# Designing a Minibinder for a Bacterial HU Protein

A phenylalanine on one of the target's strands sat amid the hydrophobic side chains of both helices of our starting binder. Around it lay more hydrophobic surface and a scattering of lysines and arginines. The target was a bacterial DNA-binding protein of the HU family, and the binder was a 66-residue miniprotein.

The target sequence: MNKAELVAAVAQKAGISKAVAEKALKGVVDAISEALARGESVSLVGFGSFSVQQRAARKGRNPRTGARITIPARKVPKFSPGKTLKDLVAGQKKAVPKKGGATKKGKK

The starting binder: MSVEEVRALMEEDLQEPEEQMQPIIEFFEERGDEDGVILARIMLLAMTEFTEEVFEELIAELEAQS

Every structure and binding effect described here was computed, and none was measured. Each variant was made from the best design so far and compared with it, and all changes were in the binder.

## 1. M21D

Met21, in the binder's first helix, lay against that phenylalanine, target Phe47, and against target Phe79. With aspartate in its place, the variant was strongly disfavored by the calculation. No reliable pose emerged. Aromatic rings offer a carboxylate little compensation for losing its water, which probably made this a poor place for a charge.

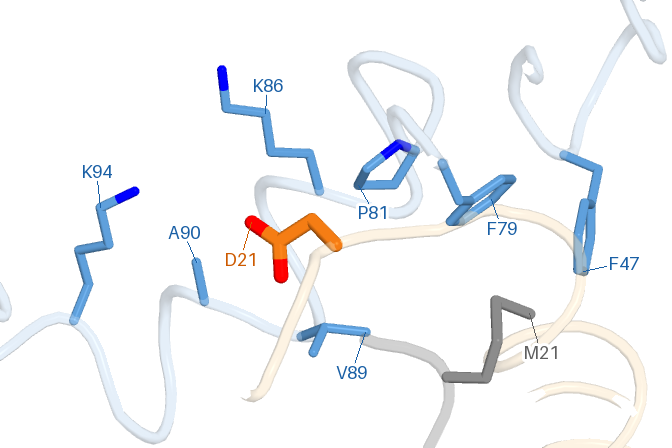
M21D laid onto the earlier design's pose near target Phe47 and Phe79, with the old side chain gray, the new one orange and target residues blue. Only one of the repeated predictions is pictured each time, with dashes for its possible hydrogen bonds; the description keeps to bonds found in a majority of the models.

## 2. A46E

In the second helix, binder Ala46 touched target Val29 and Ile32. Glutamate here was predicted to be highly deleterious, and the binder could no longer be placed with confidence. A small side chain facing aliphatic groups had become both larger and charged, and either property could have been responsible.

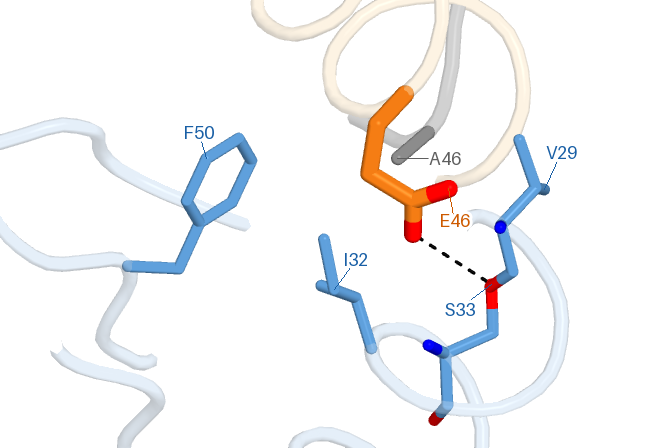
A46E with target Val29, Ile32, Ser33 and Phe50.

## 3. F27Y

Binder Phe27 rested on target Leu85, Leu88 and Val89. Adding a hydroxyl to its ring was predicted to be neutral, so phenylalanine stayed. Tyrosine kept those contacts and also reached target Gln92, to which binder Glu30 gained a hydrogen bond. This edge of the hydrophobic surface apparently had room for a polar group without rewarding it.

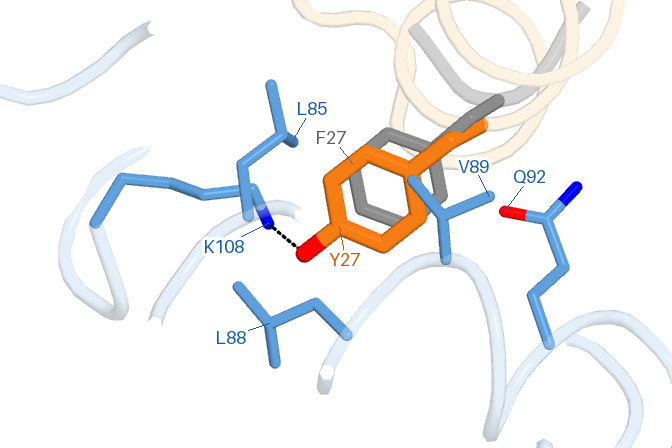
F27Y with target Leu85, Leu88, Val89 and Gln92.

## 4. E34D

Binder Glu34 lay along target Lys13 and formed a salt bridge with it. Shortening it to aspartate left the score essentially level, and the change was not kept. Asp34 only grazed the lysine, and binder Gln20 lost contacts with target Pro77 and Lys78. The bridge may have been dispensable because binder Asp35 also paired with Lys13.

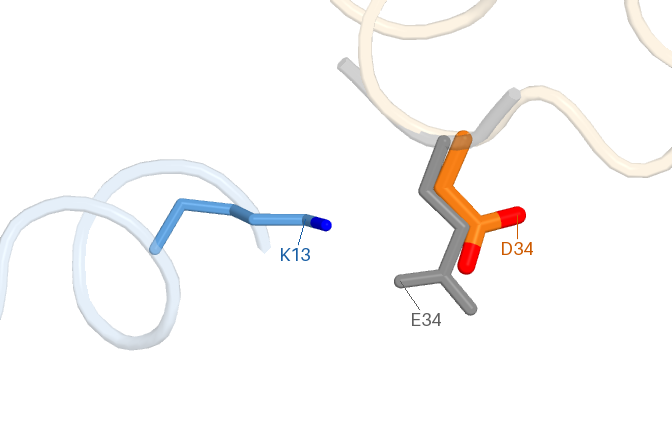
E34D with target Lys13.

## 5. E26R

Binder Glu26, in the first helix, had no lasting contact with the target. The calculation was indifferent to reversing its charge, and glutamate remained. Arginine found no steady partner either, as might be expected of a side chain facing solvent.

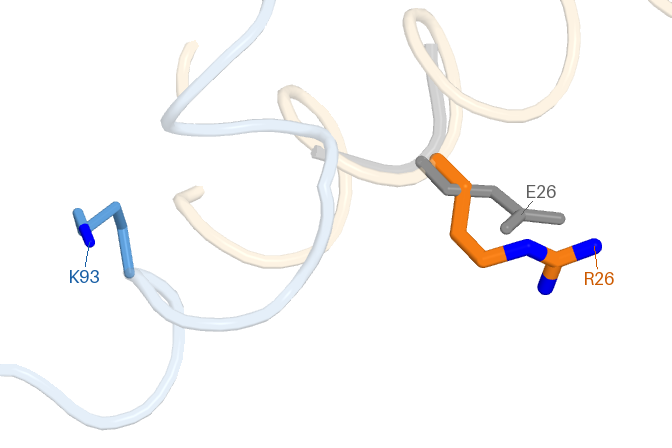
E26R with target Lys93.

## 6. E18D

Binder Glu18 likewise made no consistent contact. Aspartate was predicted to be neutral and was not adopted. It kept the charge and stayed clear of the target, so the interface presumably had little to respond to.

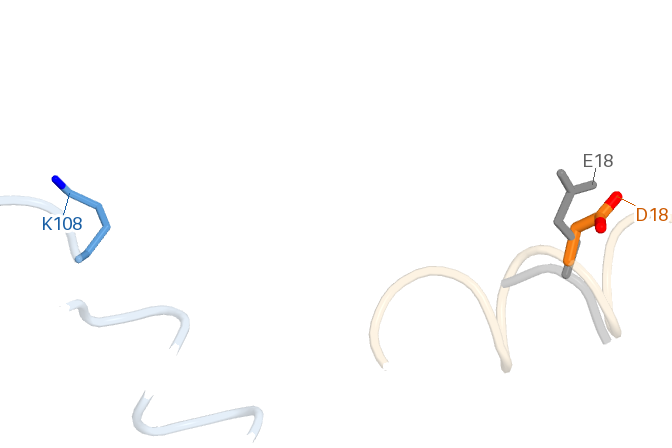
E18D with target Lys108.

## 7. E19Q

Next door, binder Glu19 also lacked a stable partner. Replacing the acid with its amide was neither favored nor disfavored, and we left it behind. Gln19 formed no persistent contact, suggesting that this charge contributed little to predicted binding.

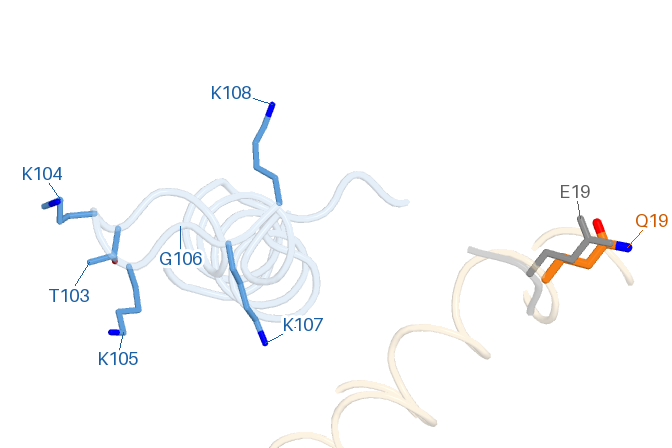
E19Q with the target's tail from Thr103 to Lys108.

## 8. M43A

Binder Met43 reached from the second helix to target Ile32, Leu44, Phe47 and Phe50. Cutting it back to alanine was predicted to be beneficial, and this variant became the best design so far.

Ala43 still touched both phenylalanines but gave up Ile32 and Leu44. The first helix adjusted too: binder Met21 and Ile24 left target Phe47, Ile24 met target Pro81, and binder Glu30 gained a hydrogen bond to target Gln92. Methionine may have crowded this spot, with a methyl group allowing the helices to settle more comfortably. A side chain that touches more of the target does not necessarily fit it better.

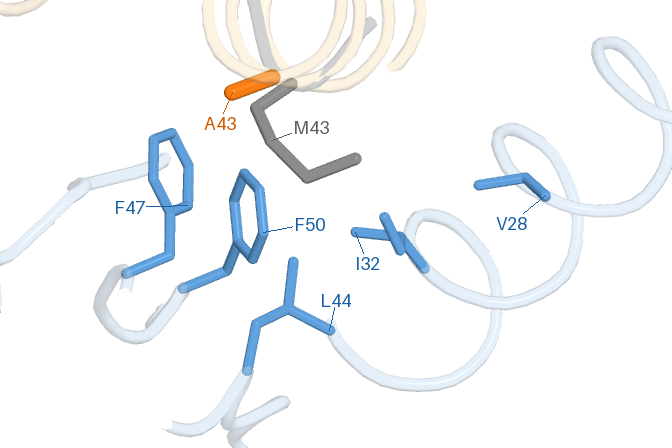
M43A with target Val28, Ile32, Leu44, Phe47 and Phe50.

## 9. E49K

Binder Glu49 touched target Val29 and made a salt bridge with target Lys3, although it had started out close to the like charge of target Asp30. Lysine scored about the same and was not carried forward. It paired with Asp30 and lay against Val29 and Ser33, but now approached target Lys26. With both kinds of charge nearby, the reversal probably traded one attraction and repulsion for another.

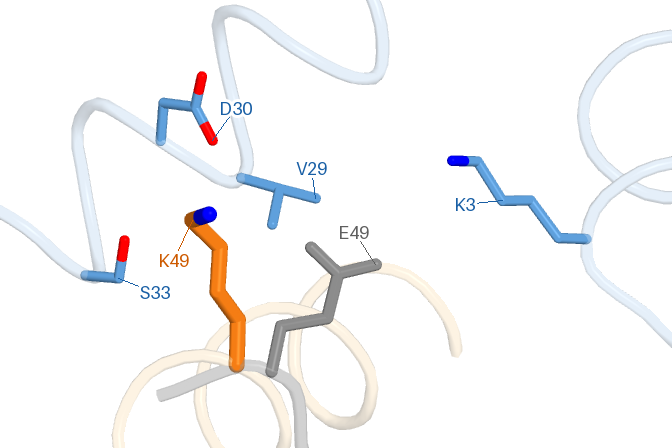
E49K with target Lys3, Val29, Asp30 and Ser33.

## 10. F27L+E30S+L58F

Binder Phe27 now covered target Leu85, Leu88, Val89 and Gln92, while binder Glu30 hydrogen-bonded to Gln92 and binder Leu58 touched target Pro72. Together, the changes were predicted to be neutral, and none was retained.

Leu27 lost Leu85, Ser30 scarcely reached Gln92, and Phe58 added target Arg74. Binder Ile24 picked up Leu85. Gains and losses may have cancelled, but their separate effects could not be read from this variant.

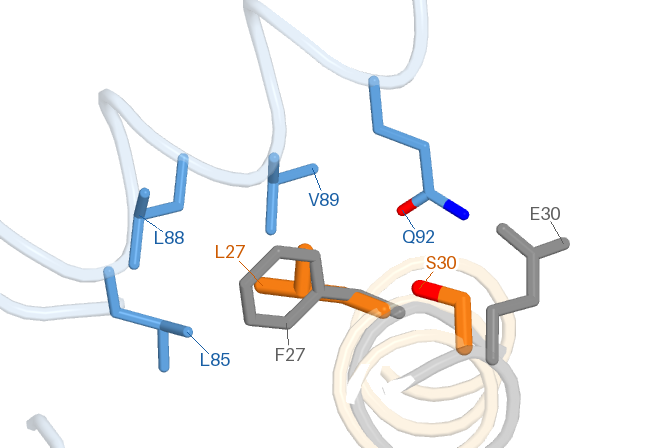
F27L and E30S with target Leu85, Leu88, Val89 and Gln92.

## 11. F27V+E34Q+R41I

This variant changed binder Phe27 on the same patch, Glu34 at its salt bridge with target Lys13, and Arg41, which lay against target Met1 and Leu6. It was far inferior by the score and gave no dependable pose.

Valine and isoleucine branch close to the backbone and are less suited to helices, and valine may also have been too short to cover the patch. Glutamine removed a charge. We could not assign the loss to any one change.

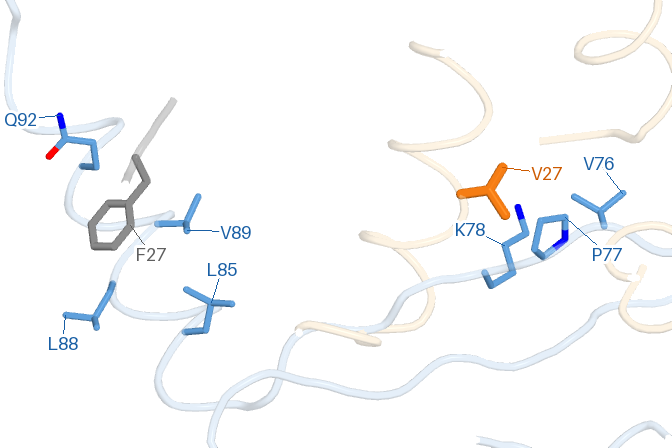
F27V laid onto the earlier design's pose, with target Leu85, Leu88, Val89 and Gln92.

## 12. E4D

Near the binder's amino terminus, Glu4 formed a salt bridge with Arg64 in a target loop. Aspartate made no appreciable difference to the score, so glutamate stayed. The shorter acid only brushed the arginine. An ion pair at the rim probably gains little when water can solvate both partners.

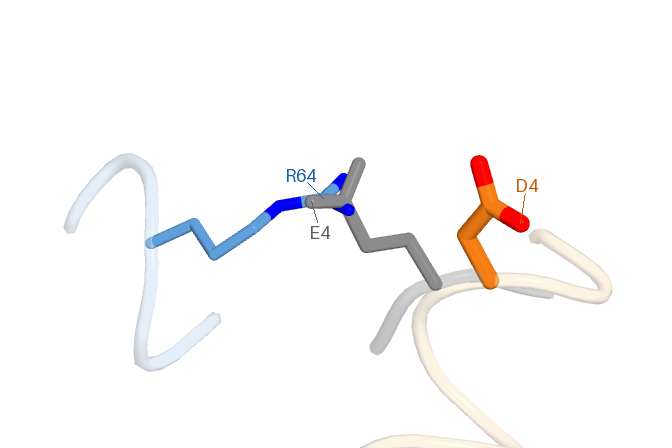
E4D with target Arg64.

## 13. E16W

Binder Glu16 made salt bridges with target Arg55 and Lys78. Tryptophan was predicted to be neutral and was not taken forward. It lay against Arg55 and target Val76 and hydrogen-bonded to the backbone of target Pro77, while binder Glu12 gained a bridge to target Arg58. These new interactions may have roughly repaid the lost ion pairs.

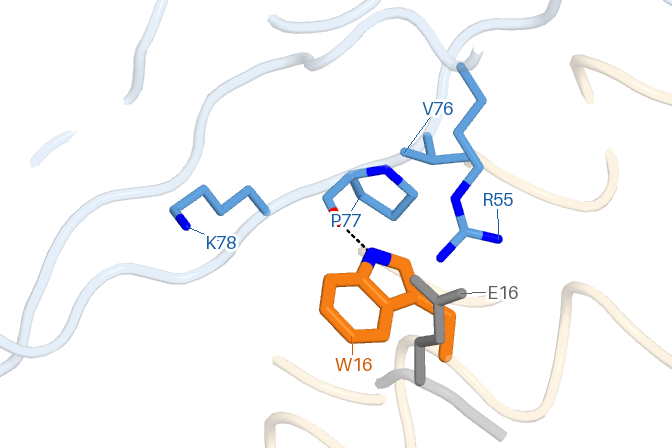
E16W with target Arg55, Val76, Pro77 and Lys78.

## 14. L45I+M47L+F50W

All of these positions lay in the binder's second helix. Leu45 touched target Lys3, Leu25 and Val29, and Met47 touched target Phe50 and Pro77 through Phe79. The binder's own Phe50 sat among target Ser33, Leu36, Ala37, Val52, Lys75 and Pro77. The calculation heavily disfavored the combination.

On the target, Ile45 exchanged Leu25 and Val29 for Leu6, and Leu47 lost Phe79. Trp50 lost Val52, though it gained a hydrogen bond to the backbone of Lys75. Every replacement was hydrophobic, so shape seemed the likelier problem, but no change was tested alone.

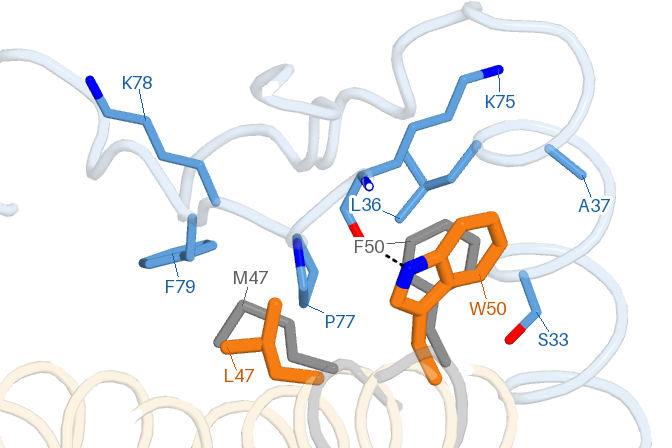
F50W and M47L with target Ser33, Leu36, Ala37, Lys75, Pro77 and Phe79.

## 15. F27M+R41M+L58M

Binder Phe27 still lay on the target patch from Leu85 to Gln92, Arg41 on target Met1 and Leu6, and Leu58 on target Pro72. With methionine at each position, the variant was superior by the score and became the best design so far.

On the target, Met27 kept Leu88, Val89 and Gln92, leaving Leu85 to binder Ile24. Met41 added Asn2, Met58 added Arg74, and binder Val37 reached the target's Met1. Flexible side chains may have conformed better to these surfaces, and removing an arginine beside hydrophobic residues may have helped. The credit belonged to the set as a whole.

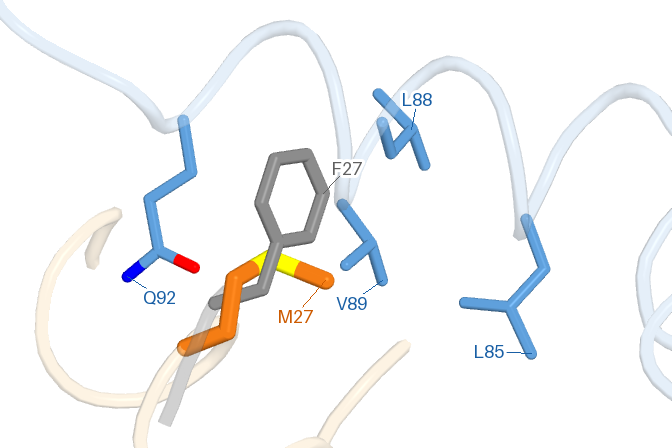
F27M with target Leu85, Leu88, Val89 and Gln92.

## 16. E4D

Binder Glu4 still paired with target Arg64 in the methionine-containing design. Shortening it was again predicted to be neutral, and glutamate was kept. This time Asp4 had no steady target contact at all, strengthening the inference that the bridge mattered little.

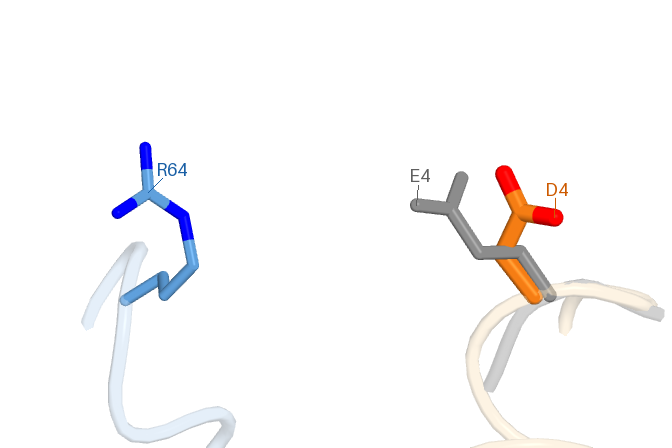
E4D with target Arg64.

## 17. M1P+F28Y+V54E

The binder's Met1 touched target Pro72, its Phe28 lay on target Leu85 and Leu88, and its Val54 just skimmed target Arg74 and Lys75. Changing them together was predicted to be severely deleterious, leaving the pose uncertain. A hydroxyl at position 28 might have been awkward among the leucines, but without a trustworthy structure or separate variants, the cause remained open.

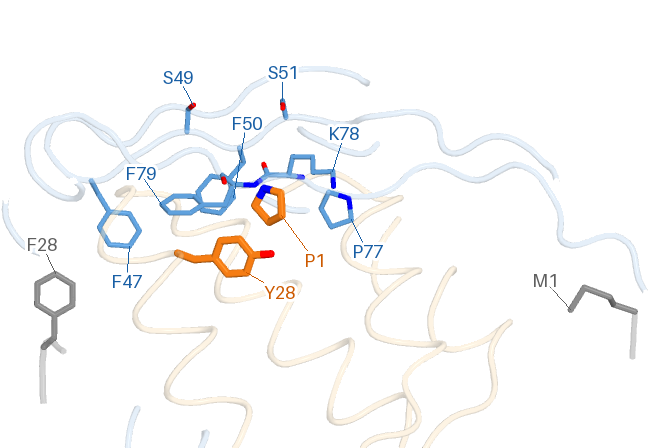
M1P and F28Y laid onto the earlier design's pose, with target Phe47, Phe50, Pro77 and Phe79.

## 18. M21E+R31L+M41F

Binder Met21 touched target Phe79, Arg31 had only a glancing contact with target Leu88, and Met41 lay against target Met1, Asn2 and Leu6. This variant was markedly inferior by the score, with no well-defined pose. An acid at position 21 recalled M21D and was a plausible cause, although the rigid ring at 41 or the leucine at 31 could also have contributed.

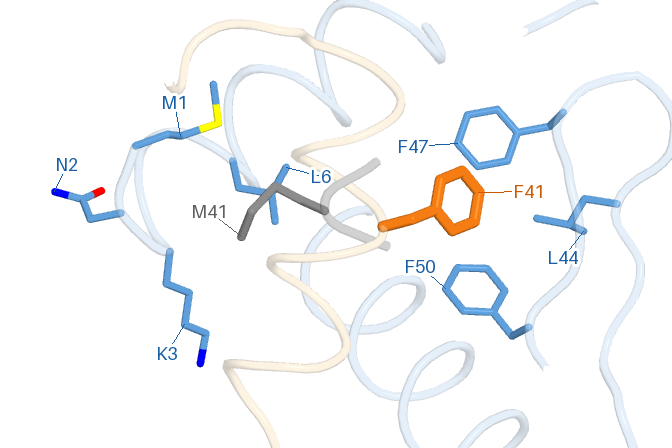
M41F with target Met1, Asn2, Lys3, Leu6 and Phe47.

## What the target wants

The best design overall carried F27M+R41M+M43A+L58M. It was far superior to the start by the score, and its interface was predicted with confidence.

The final binder: MSVEEVRALMEEDLQEPEEQMQPIIEMFEERGDEDGVILAMIALLAMTEFTEEVFEEMIAELEAQS

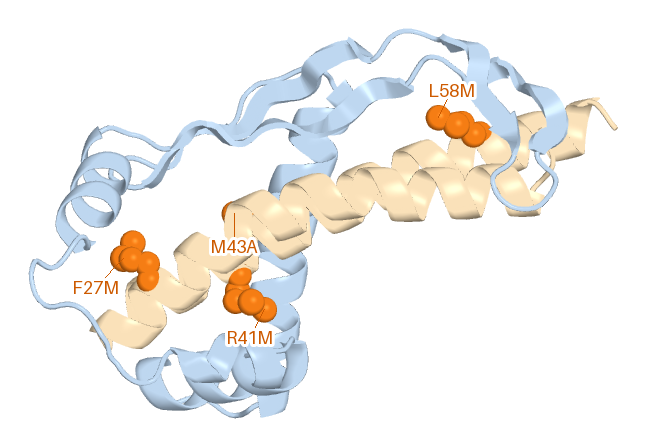
The whole final complex, with the target pale blue, the binder pale orange and side chains that differ from the start as orange spheres.

The predictions favored a closely fitted hydrophobic center. That meant small side chains at binder position 43, against target Phe47 and Phe50, and at 46, against target Ile32. Binder Met21 and Met47 met target Phe79, while binder Leu45 lay on target Val29 and binder Phe50 among target Leu36, Val52 and Pro77.

Around that center, binder Ile24, Met27 and Phe28 covered the target's Leu85, Leu88 and Val89, with position 27 accepting several sizable side chains. Methionines at 27, 41 and 58 were favored as a group, the latter two facing the target's amino terminus and its Pro72 and Arg74, respectively.

Binder acids complemented target Lys13, Arg55, Arg64 and Arg74, but the salt bridges tested at 4, 16, 34 and 49 could each be given up or exchanged at little predicted cost. Binder positions 18, 19 and 26 also tolerated the changes tried.

The calculations argued most clearly against acids at 21 and 46, and also against the bulk of methionine at 43 and against reshaping 45, 47 and 50 together. For this target, they favored fitting the size and shape of the hydrophobic side chains before adjusting the charges around them.